The starting design is an antibody Fv modelled against a helix-turn-helix DNA binding domain protein from Caudoviricetes.

Target: MSDIYVKPRTASVTLRCDKCGTGWESDLYRPERWGDEVKAAQPAFDAGWTLYVAARGRRVYCPHHRPTVPMRLLHGTPNRG

Starting design: VH: QVQLVQSGAEVKKPGSSVKVSCKASGGSSINGLTSWVRQAPGQGLEWMGWIIPLFNFENYAQKFQGRVIITADESSNTAYMELNSLKSEDTAVYYCAKIDDRKQKSYLSSLNVELDIWGQGTMVTVSS VL: DIVLTQTPLSLPVSLGDQASISCRSSQSLLLDDGNNSLHWYLQKPGQSPKLLIYKASNRASGVPDRFSGSGSGTDFTLKISRVEAEDLGVYFCSQSNLALPMTFGAGTKLELK

Here is the predicted structure of the unmutated complex.
Amino acid sequence: MSDIYVKPRTASVTLRCDKCGTGWESDLYRPERWGDEVKAAQPAFDAGWTLYVAARGRRVYCPHHRPTVPMRLLHGTPNRG
Amino acid sequence: QVQLVQSGAEVKKPGSSVKVSCKASGGSSINGLTSWVRQAPGQGLEWMGWIIPLFNFENYAQKFQGRVIITADESSNTAYMELNSLKSEDTAVYYCAKIDDRKQKSYLSSLNVELDIWGQGTMVTVSS
Amino acid sequence: DIVLTQTPLSLPVSLGDQASISCRSSQSLLLDDGNNSLHWYLQKPGQSPKLLIYKASNRASGVPDRFSGSGSGTDFTLKISRVEAEDLGVYFCSQSNLALPMTFGAGTKLELK
Repeated sequence: MSDIYVKPRTASVTLRCDKCGTGWESDLYRPERWGDEVKAAQPAFDAGWTLYVAARGRRVYCPHHRPTVPMRLLHGTPNRG
Repeated sequence: QVQLVQSGAEVKKPGSSVKVSCKASGGSSINGLTSWVRQAPGQGLEWMGWIIPLFNFENYAQKFQGRVIITADESSNTAYMELNSLKSEDTAVYYCAKIDDRKQKSYLSSLNVELDIWGQGTMVTVSS
Repeated sequence: DIVLTQTPLSLPVSLGDQASISCRSSQSLLLDDGNNSLHWYLQKPGQSPKLLIYKASNRASGVPDRFSGSGSGTDFTLKISRVEAEDLGVYFCSQSNLALPMTFGAGTKLELK
């Protein structure tokens, strides 16, 4: 095949708190394999964002909020106390 | 070509343990979700548990809680299922199965777990 | 745990027949994103299960268009428009949601009359 230029695909991850609606957006990254979106969002999780799983969907919370019903934590570290 | 290759058949005595391996190759990462499902002779499929190594997240069927340990080793791209305190009722073919992580690139937005890639199965026979 | 009830458990057919298999869930499988967490697998004799239909109605790669899935919520159907010999085996519906224990229906054996 002669000259084929494929533009790199880039994306960002957007999180929105399910309690207050506060948003967070990652830097641009290249989604090449599973796990790349988690890596791109890691700064949010390091800052206290949390990801939970519920029966019908996932729930995301900013550092100031947590679920009001029992849910299983998938990623992140909830604030102490 | 993505493949899951499992360890060979085993014959075990009651009270012992078995550890079945499941090696992913062909570009699939063990860091994604791997599920373990068994099938007793002439019976249906029974889910045992799954692991998502990227999240350090495990889930076990209540029936196997306390007897099954599912692990993964990223360096060898291999998942393991260990079943302890074996009984004759544990005689079954044990399968590992994965989502196709080359097709599914996001777990932050989806809960669906469709198992697209299956190992060949490992027969474990428990007899005295 | 979510219970999946398949009917029939045995489905004798002649080649060329249409076949229809039902799967009913004890709870809704409809997720917030509009997808159902219901999947269909085929296990041919002596083989591992293979994904046939995912998210109720999407054919997996390489699955012929004579297979179709439908339904939402609690009631799901798998149809085969013209049964071929390679379609014989056991069909399982499954619900698999990351948040819940995965469960399977008991299976439907598609076999020649």

Every structure and outcome here comes from computational prediction, not measurement. Numbering is sequential along each chain.

The heavy-chain CDR-H2 loop lies against target Trp34, Val38, Arg72, Leu74 and His75. CDR-H3 also meets target Trp34 and hydrogen-bonds to Glu37 in the adjoining helix. The light chain covers target Val53 to Arg56, and light-chain Asp32 forms a salt bridge with target Arg59.

Variant 1 is heavy-chain Y107F. Tyr107, in CDR-H3, rests on target Trp34 and makes a backbone hydrogen bond to Glu37. Predicted binding is stronger, and the variant becomes the incumbent, the design on which further edits build. Phe107 keeps both contacts and adds target Leu74, suggesting that a ring without a hydroxyl better suits these nonpolar neighbours.

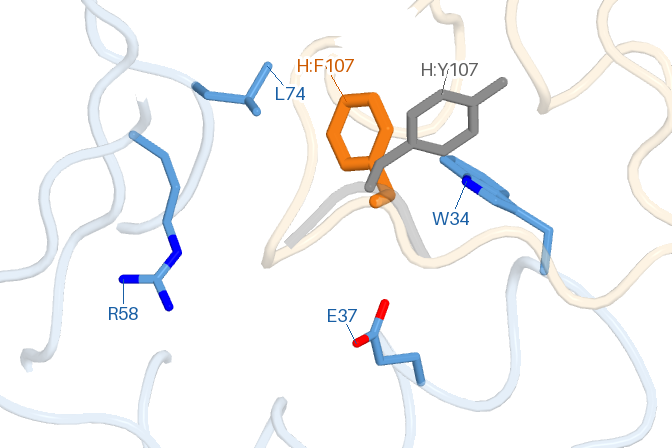
Heavy-chain Y107F, with the old side chain gray, the new one orange, and target Trp34, Glu37, Arg58 and Leu74 blue. Each close-up shows one of several predicted models, with close polar atoms joined by dashes; only those that persist from model to model count as bonds in the text.

Variant 2 combines heavy-chain L54F, D101K, S106H and L108R. Leu54 touches target Trp34 and Val38, Asp101 bonds to the Trp34 backbone, and Ser106 and Leu108 hydrogen-bond to target Glu37. The variant greatly underperforms in silico. No reliable pose emerges, so contacts cannot explain the loss or assign it to one edit.

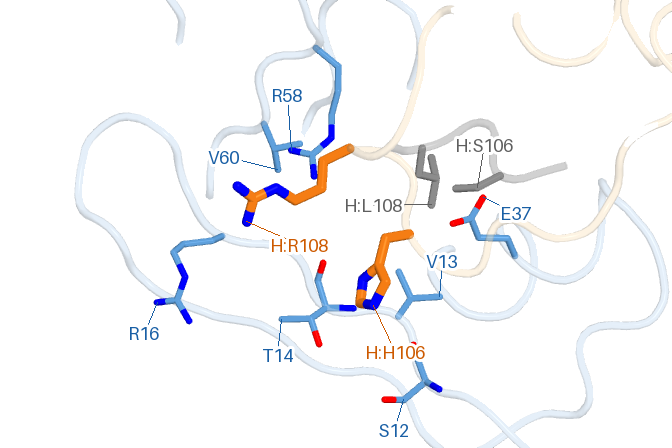
Heavy-chain L108R and S106H, laid onto the incumbent's pose near target Val13, Arg16, Glu37 and Arg58.

Variant 3 pairs heavy-chain F55L with light-chain L100F. Phe55 contacts target Trp34, Val38, Leu74 and His75, while Leu100 contacts target Ala55. The modelled interface improves, and both edits carry forward. Leu55 gives up only Trp34, Phe100 stays on Ala55, and heavy-chain Lys105 now reaches target Arg33. A small resettling of the interface may be responsible, but neither edit is isolated.

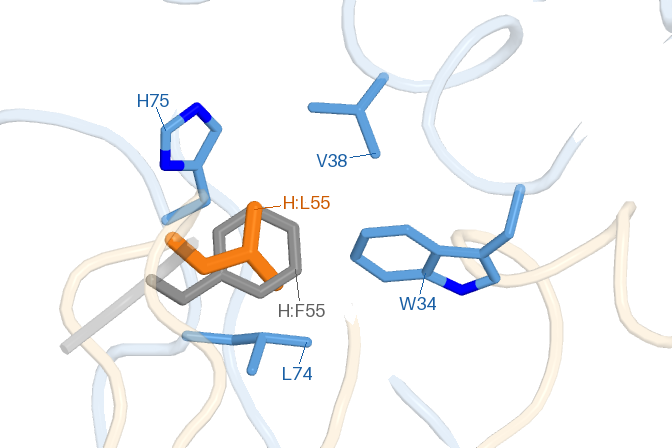
Heavy-chain F55L beside target Trp34, Val38, Leu74 and His75.

Variant 4 carries heavy-chain G27E, L54W, E58D and S106T. Gly27 makes a backbone hydrogen bond to target Arg33, Leu54 covers target Trp34, Gly35 and Val38, and the other two make little contact. The set is predicted to be neutral and is not kept. Trp54 trades Val38 for target Lys39, and one hydrogen bond appears elsewhere as another disappears, so the changes may offset one another.

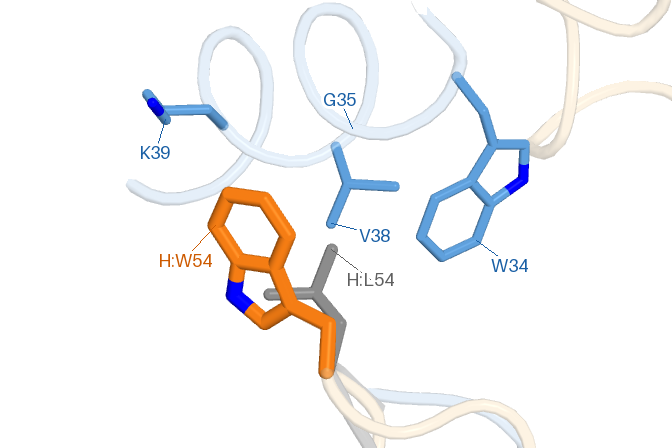
Heavy-chain L54W with target Trp34, Gly35, Val38 and Lys39.

Variant 5 is heavy-chain D101E. Asp101 shares a backbone-to-backbone hydrogen bond with target Trp34. Predicted binding is weaker. Glu101 touches Trp34 without that bond, and heavy-chain Ile52 loses its own contact with Trp34. The extra methylene may disturb the close fit in this pose.

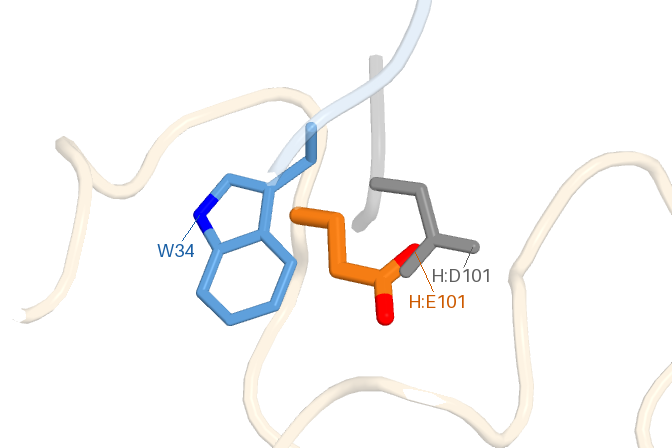
Heavy-chain D101E next to target Trp34.

Variant 6 joins heavy-chain L33I to D101E. Leu33 has no stable target partner, and Asp101 bonds to target Trp34. The pair underperforms in silico. Both new side chains touch Trp34, but the backbone bond and the heavy-chain Ile52 contact are again lost, and Ile33 apparently does not compensate.

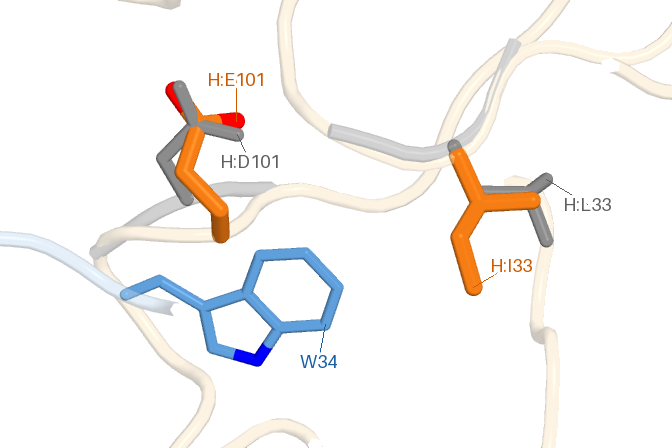
Heavy-chain D101E and L33I at target Trp34, with the old binder laid onto the new pose.

Variant 7 makes heavy-chain F57L, Q104N, K105L and S110T. Phe57 lies on target Arg72 and Leu74, Lys105 lies on target Glu32 and Arg33, and the others contribute little contact. The set is predicted to be beneficial, giving a new incumbent. Leu57 keeps only Leu74, while Leu105 adds target Pro31. Heavy-chain Phe107, Leu108 and Leu111 gain target Val38, Leu51 and Leu74, respectively. Added nonpolar packing and removal of a positive charge beside Arg33 are plausible reasons, though the credit belongs to the group.

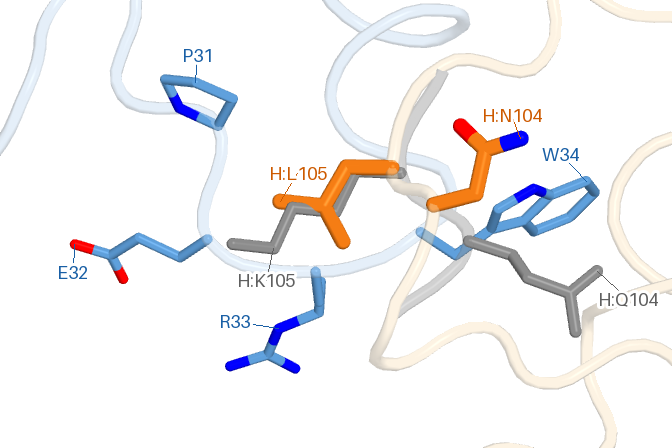
Heavy-chain K105L and Q104N along target Pro31, Glu32, Arg33 and Trp34.

Variant 8 pairs heavy-chain N31D and L108F. Asn31 grazes target Trp34, while Leu108 contacts target Glu37 and Leu51 and makes backbone hydrogen bonds to Glu37 and Arg58. The modelled interface deteriorates. Phe108 retains those interactions and adds target Val13, Val38, Ala41 and Phe45, and Asp31 remains peripheral. The contacts do not explain the decline.

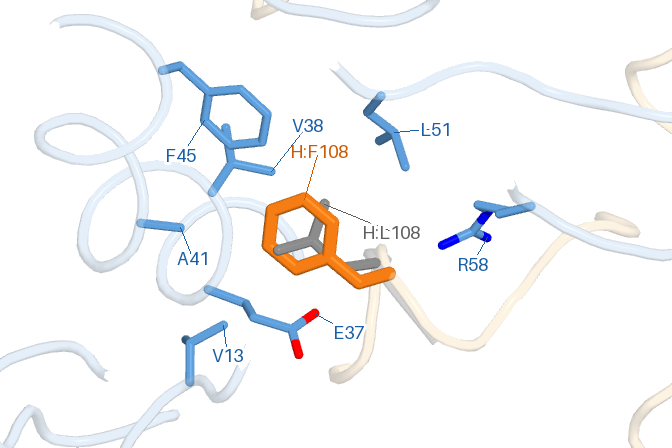
Heavy-chain L108F among target Val13, Glu37, Val38, Ala41, Phe45 and Leu51.

Variant 9 is heavy-chain S109T, at a serine that only brushes target Glu37 and Arg58. The edit is predicted to be deleterious. Thr109 is equally peripheral, but heavy-chain Leu108 shifts from target Leu51 to Phe45. The branched threonine may alter the loop's shape.

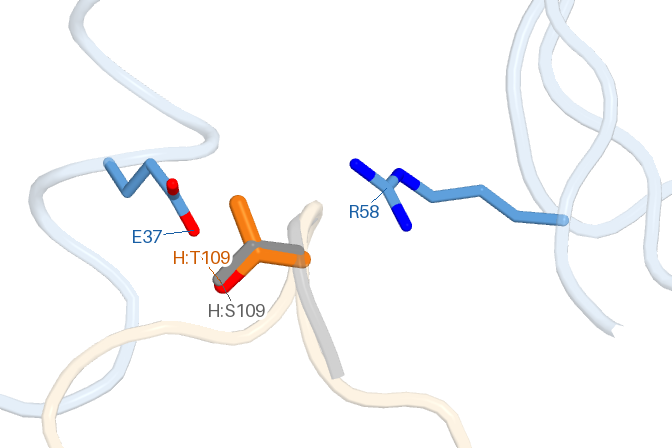
Heavy-chain S109T near target Glu37 and Arg58.

Variant 10 is heavy-chain L54D. Leu54, in CDR-H2, sits against target Trp34 and Gly35. Predicted binding is weaker. Asp54 keeps Trp34 and forms a salt bridge with target Arg33 but leaves Gly35. The ion pair probably does not repay the cost of drawing a carboxylate out of water onto this surface.

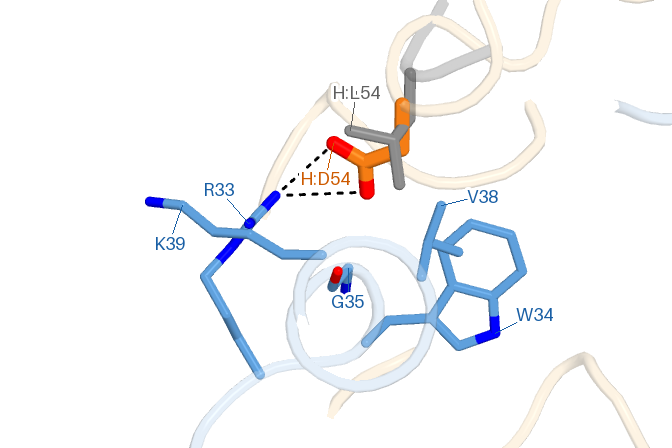
Heavy-chain L54D with target Arg33, Trp34, Gly35, Val38 and Lys39.

Variant 11 is heavy-chain F107Y. Phe107 now nestles among target Trp34, Val38 and Leu51. The modelled interface deteriorates sharply. Tyr107 keeps Trp34 but exchanges the two aliphatic partners for target Arg58, while heavy-chain Leu108 and Leu111 lose target Leu51 and Leu74. As in variant 1, the hydroxyl seems poorly suited to this nonpolar site.

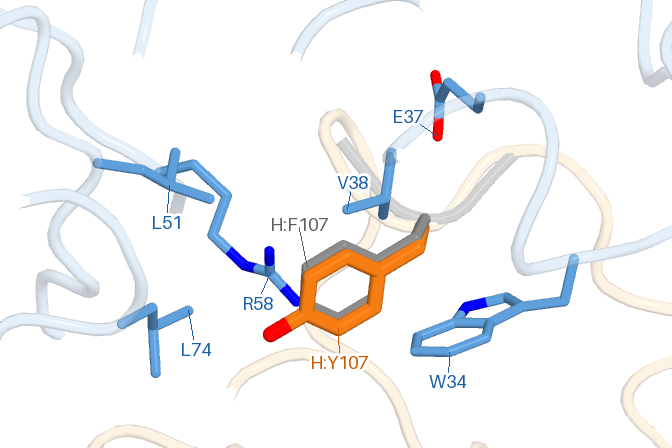
Heavy-chain F107Y amid target Trp34, Val38, Leu51, Arg58 and Leu74.

Variant 12 is light-chain L98G, at a CDR-L3 leucine resting on target Val53. Predicted binding is much weaker. Gly98 scarcely reaches target Val53 or Arg72, and two heavy-chain residues, Ile99 and Leu111, lose target Trp34 and Arg58, respectively. Removing the side chain likely costs both direct packing and support for the neighbouring loop.

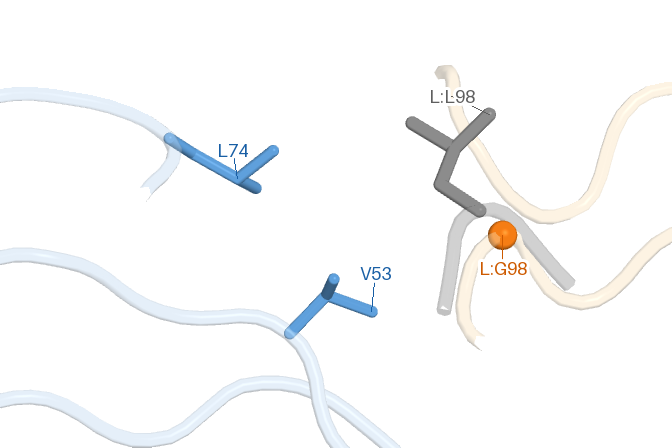
Light-chain L98G beside target Val53 and Leu74.

Variant 13 is heavy-chain L108G. Leu108 lies against target Glu37 and Leu51, with backbone bonds to Glu37 and Arg58. The edit is predicted to be strongly deleterious. Gly108 merely skims Arg58. Because the hydrogen bonds vanish too, the leucine probably holds the backbone in position as well as covering target surface.

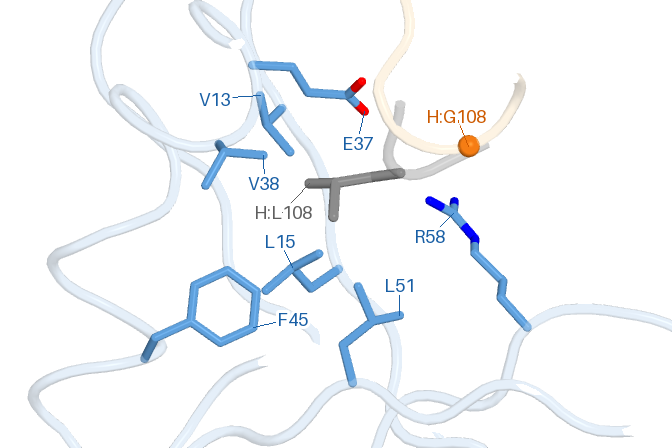
Heavy-chain L108G with target Glu37, Val38, Phe45, Leu51 and Arg58.

Variant 14 is heavy-chain L54R, replacing the leucine on target Trp34 and Gly35. It underperforms in silico by a wide margin. Arg54 keeps Trp34 but approaches target Lys39, and heavy-chain Ile52 and Leu108 lose target Trp34 and Leu51. Repulsion between the positive charges may explain why arginine fares even worse than aspartate here.

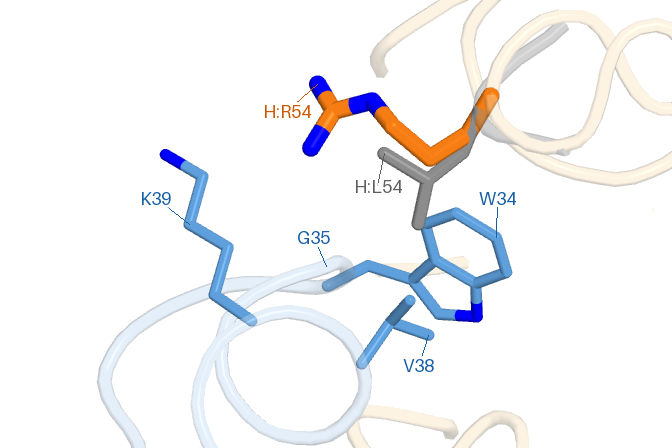
Heavy-chain L54R near target Trp34, Gly35, Val38 and Lys39.

Variant 15 applies heavy-chain L33I and D101E to the present incumbent. Leu33 has no lasting contact, and Asp101 leans on target Trp34. Predicted binding is essentially unchanged, and the incumbent stays. Both new residues touch Trp34, while heavy-chain Ile52 loses it. The pair may cost less than in variant 6 because this incumbent already lacks the Asp101 backbone bond.

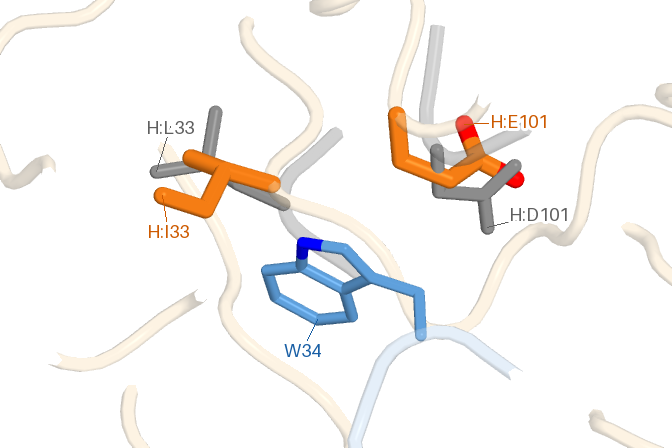
Heavy-chain D101E and L33I around target Trp34.

Variant 16 combines heavy-chain F107W with light-chain D32N. Phe107 contacts target Trp34, Val38 and Leu51, and Asp32 forms salt bridges with target Arg56 and Arg59. The modelled interface deteriorates greatly. Trp107 swaps Leu51 for target Leu74, and Asn32 keeps its backbone bond to Arg56 but loses the salt bridges. The larger ring, the missing charge or both could be responsible.

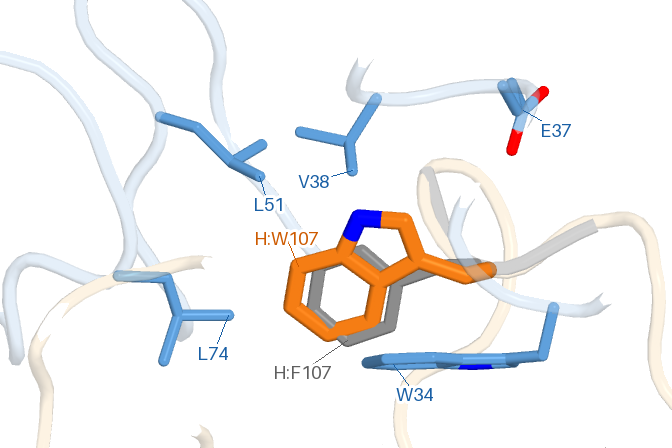
Heavy-chain F107W among target Trp34, Glu37, Val38, Leu51 and Leu74.

Variant 17 carries heavy-chain L54F, S106I and F107Y with light-chain L31W. Leu54 touches target Trp34 and Gly35, Ser106 grazes target Glu37, Phe107 meets target Trp34, Val38 and Leu51, and Leu31 rests on target Arg56. Predicted binding is far weaker. Phe54 leaves Trp34 for target Lys39, Tyr107 loses Leu51 and hydrogen-bonds to target His75, Ile106 stays marginal, and Trp31 adds target Gly57. Variant 11 makes the tyrosine a likely contributor, though the other edits may also matter.

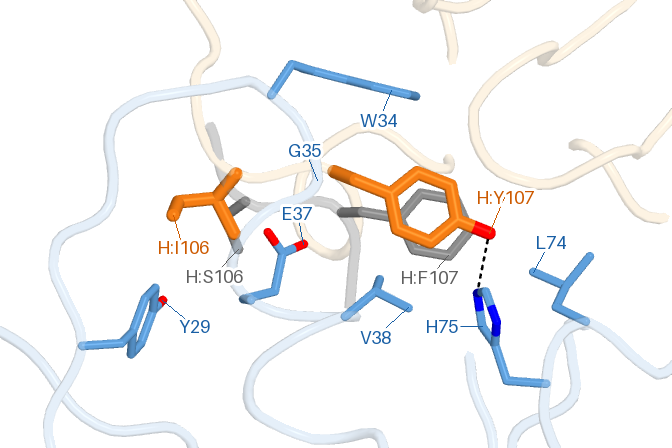
Heavy-chain F107Y and S106I with target Tyr29, Trp34, Glu37, Val38 and His75.

The best design overall is variant 7, which carries heavy-chain F55L, F57L, Q104N, K105L, Y107F and S110T, plus light-chain L100F. It far outperforms the start in silico, and its interface is predicted with moderate confidence.

Final design: VH: QVQLVQSGAEVKKPGSSVKVSCKASGGSSINGLTSWVRQAPGQGLEWMGWIIPLLNLENYAQKFQGRVIITADESSNTAYMELNSLKSEDTAVYYCAKIDDRKNLSFLSTLNVELDIWGQGTMVTVSS VL: DIVLTQTPLSLPVSLGDQASISCRSSQSLLLDDGNNSLHWYLQKPGQSPKLLIYKASNRASGVPDRFSGSGSGTDFTLKISRVEAEDLGVYFCSQSNLAFPMTFGAGTKLELK

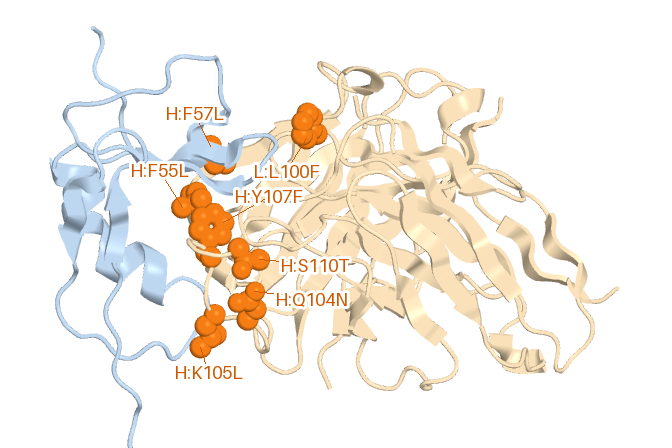
The final complex, with the target pale blue, the binder pale orange, and side chains that differ from the start as orange spheres.

The predictions favor a binder that covers target Trp34, Val38, Leu51, Val53 and Leu74 with nonpolar side chains. The clearest preferences are phenylalanine at heavy-chain 107, leucine at heavy-chain 108 and light-chain 98, and an uncharged, hydrophobic residue such as leucine at heavy-chain 54. The favored pose also keeps CDR-H3 backbone hydrogen bonds to target Glu37 and Arg58. Leucines at heavy-chain 55, 57 and 105, light-chain Phe100, and the negative charge of light-chain Asp32 facing target Arg56 and Arg59 have support only from grouped edits.

The predictions disfavor tyrosine at heavy-chain 107, either charge at heavy-chain 54, threonine at heavy-chain 109, and glycine at heavy-chain 108 or light-chain 98. Lengthening heavy-chain Asp101 to glutamate is neutral at best. Extra contacts or a new salt bridge do not by themselves ensure stronger predicted binding.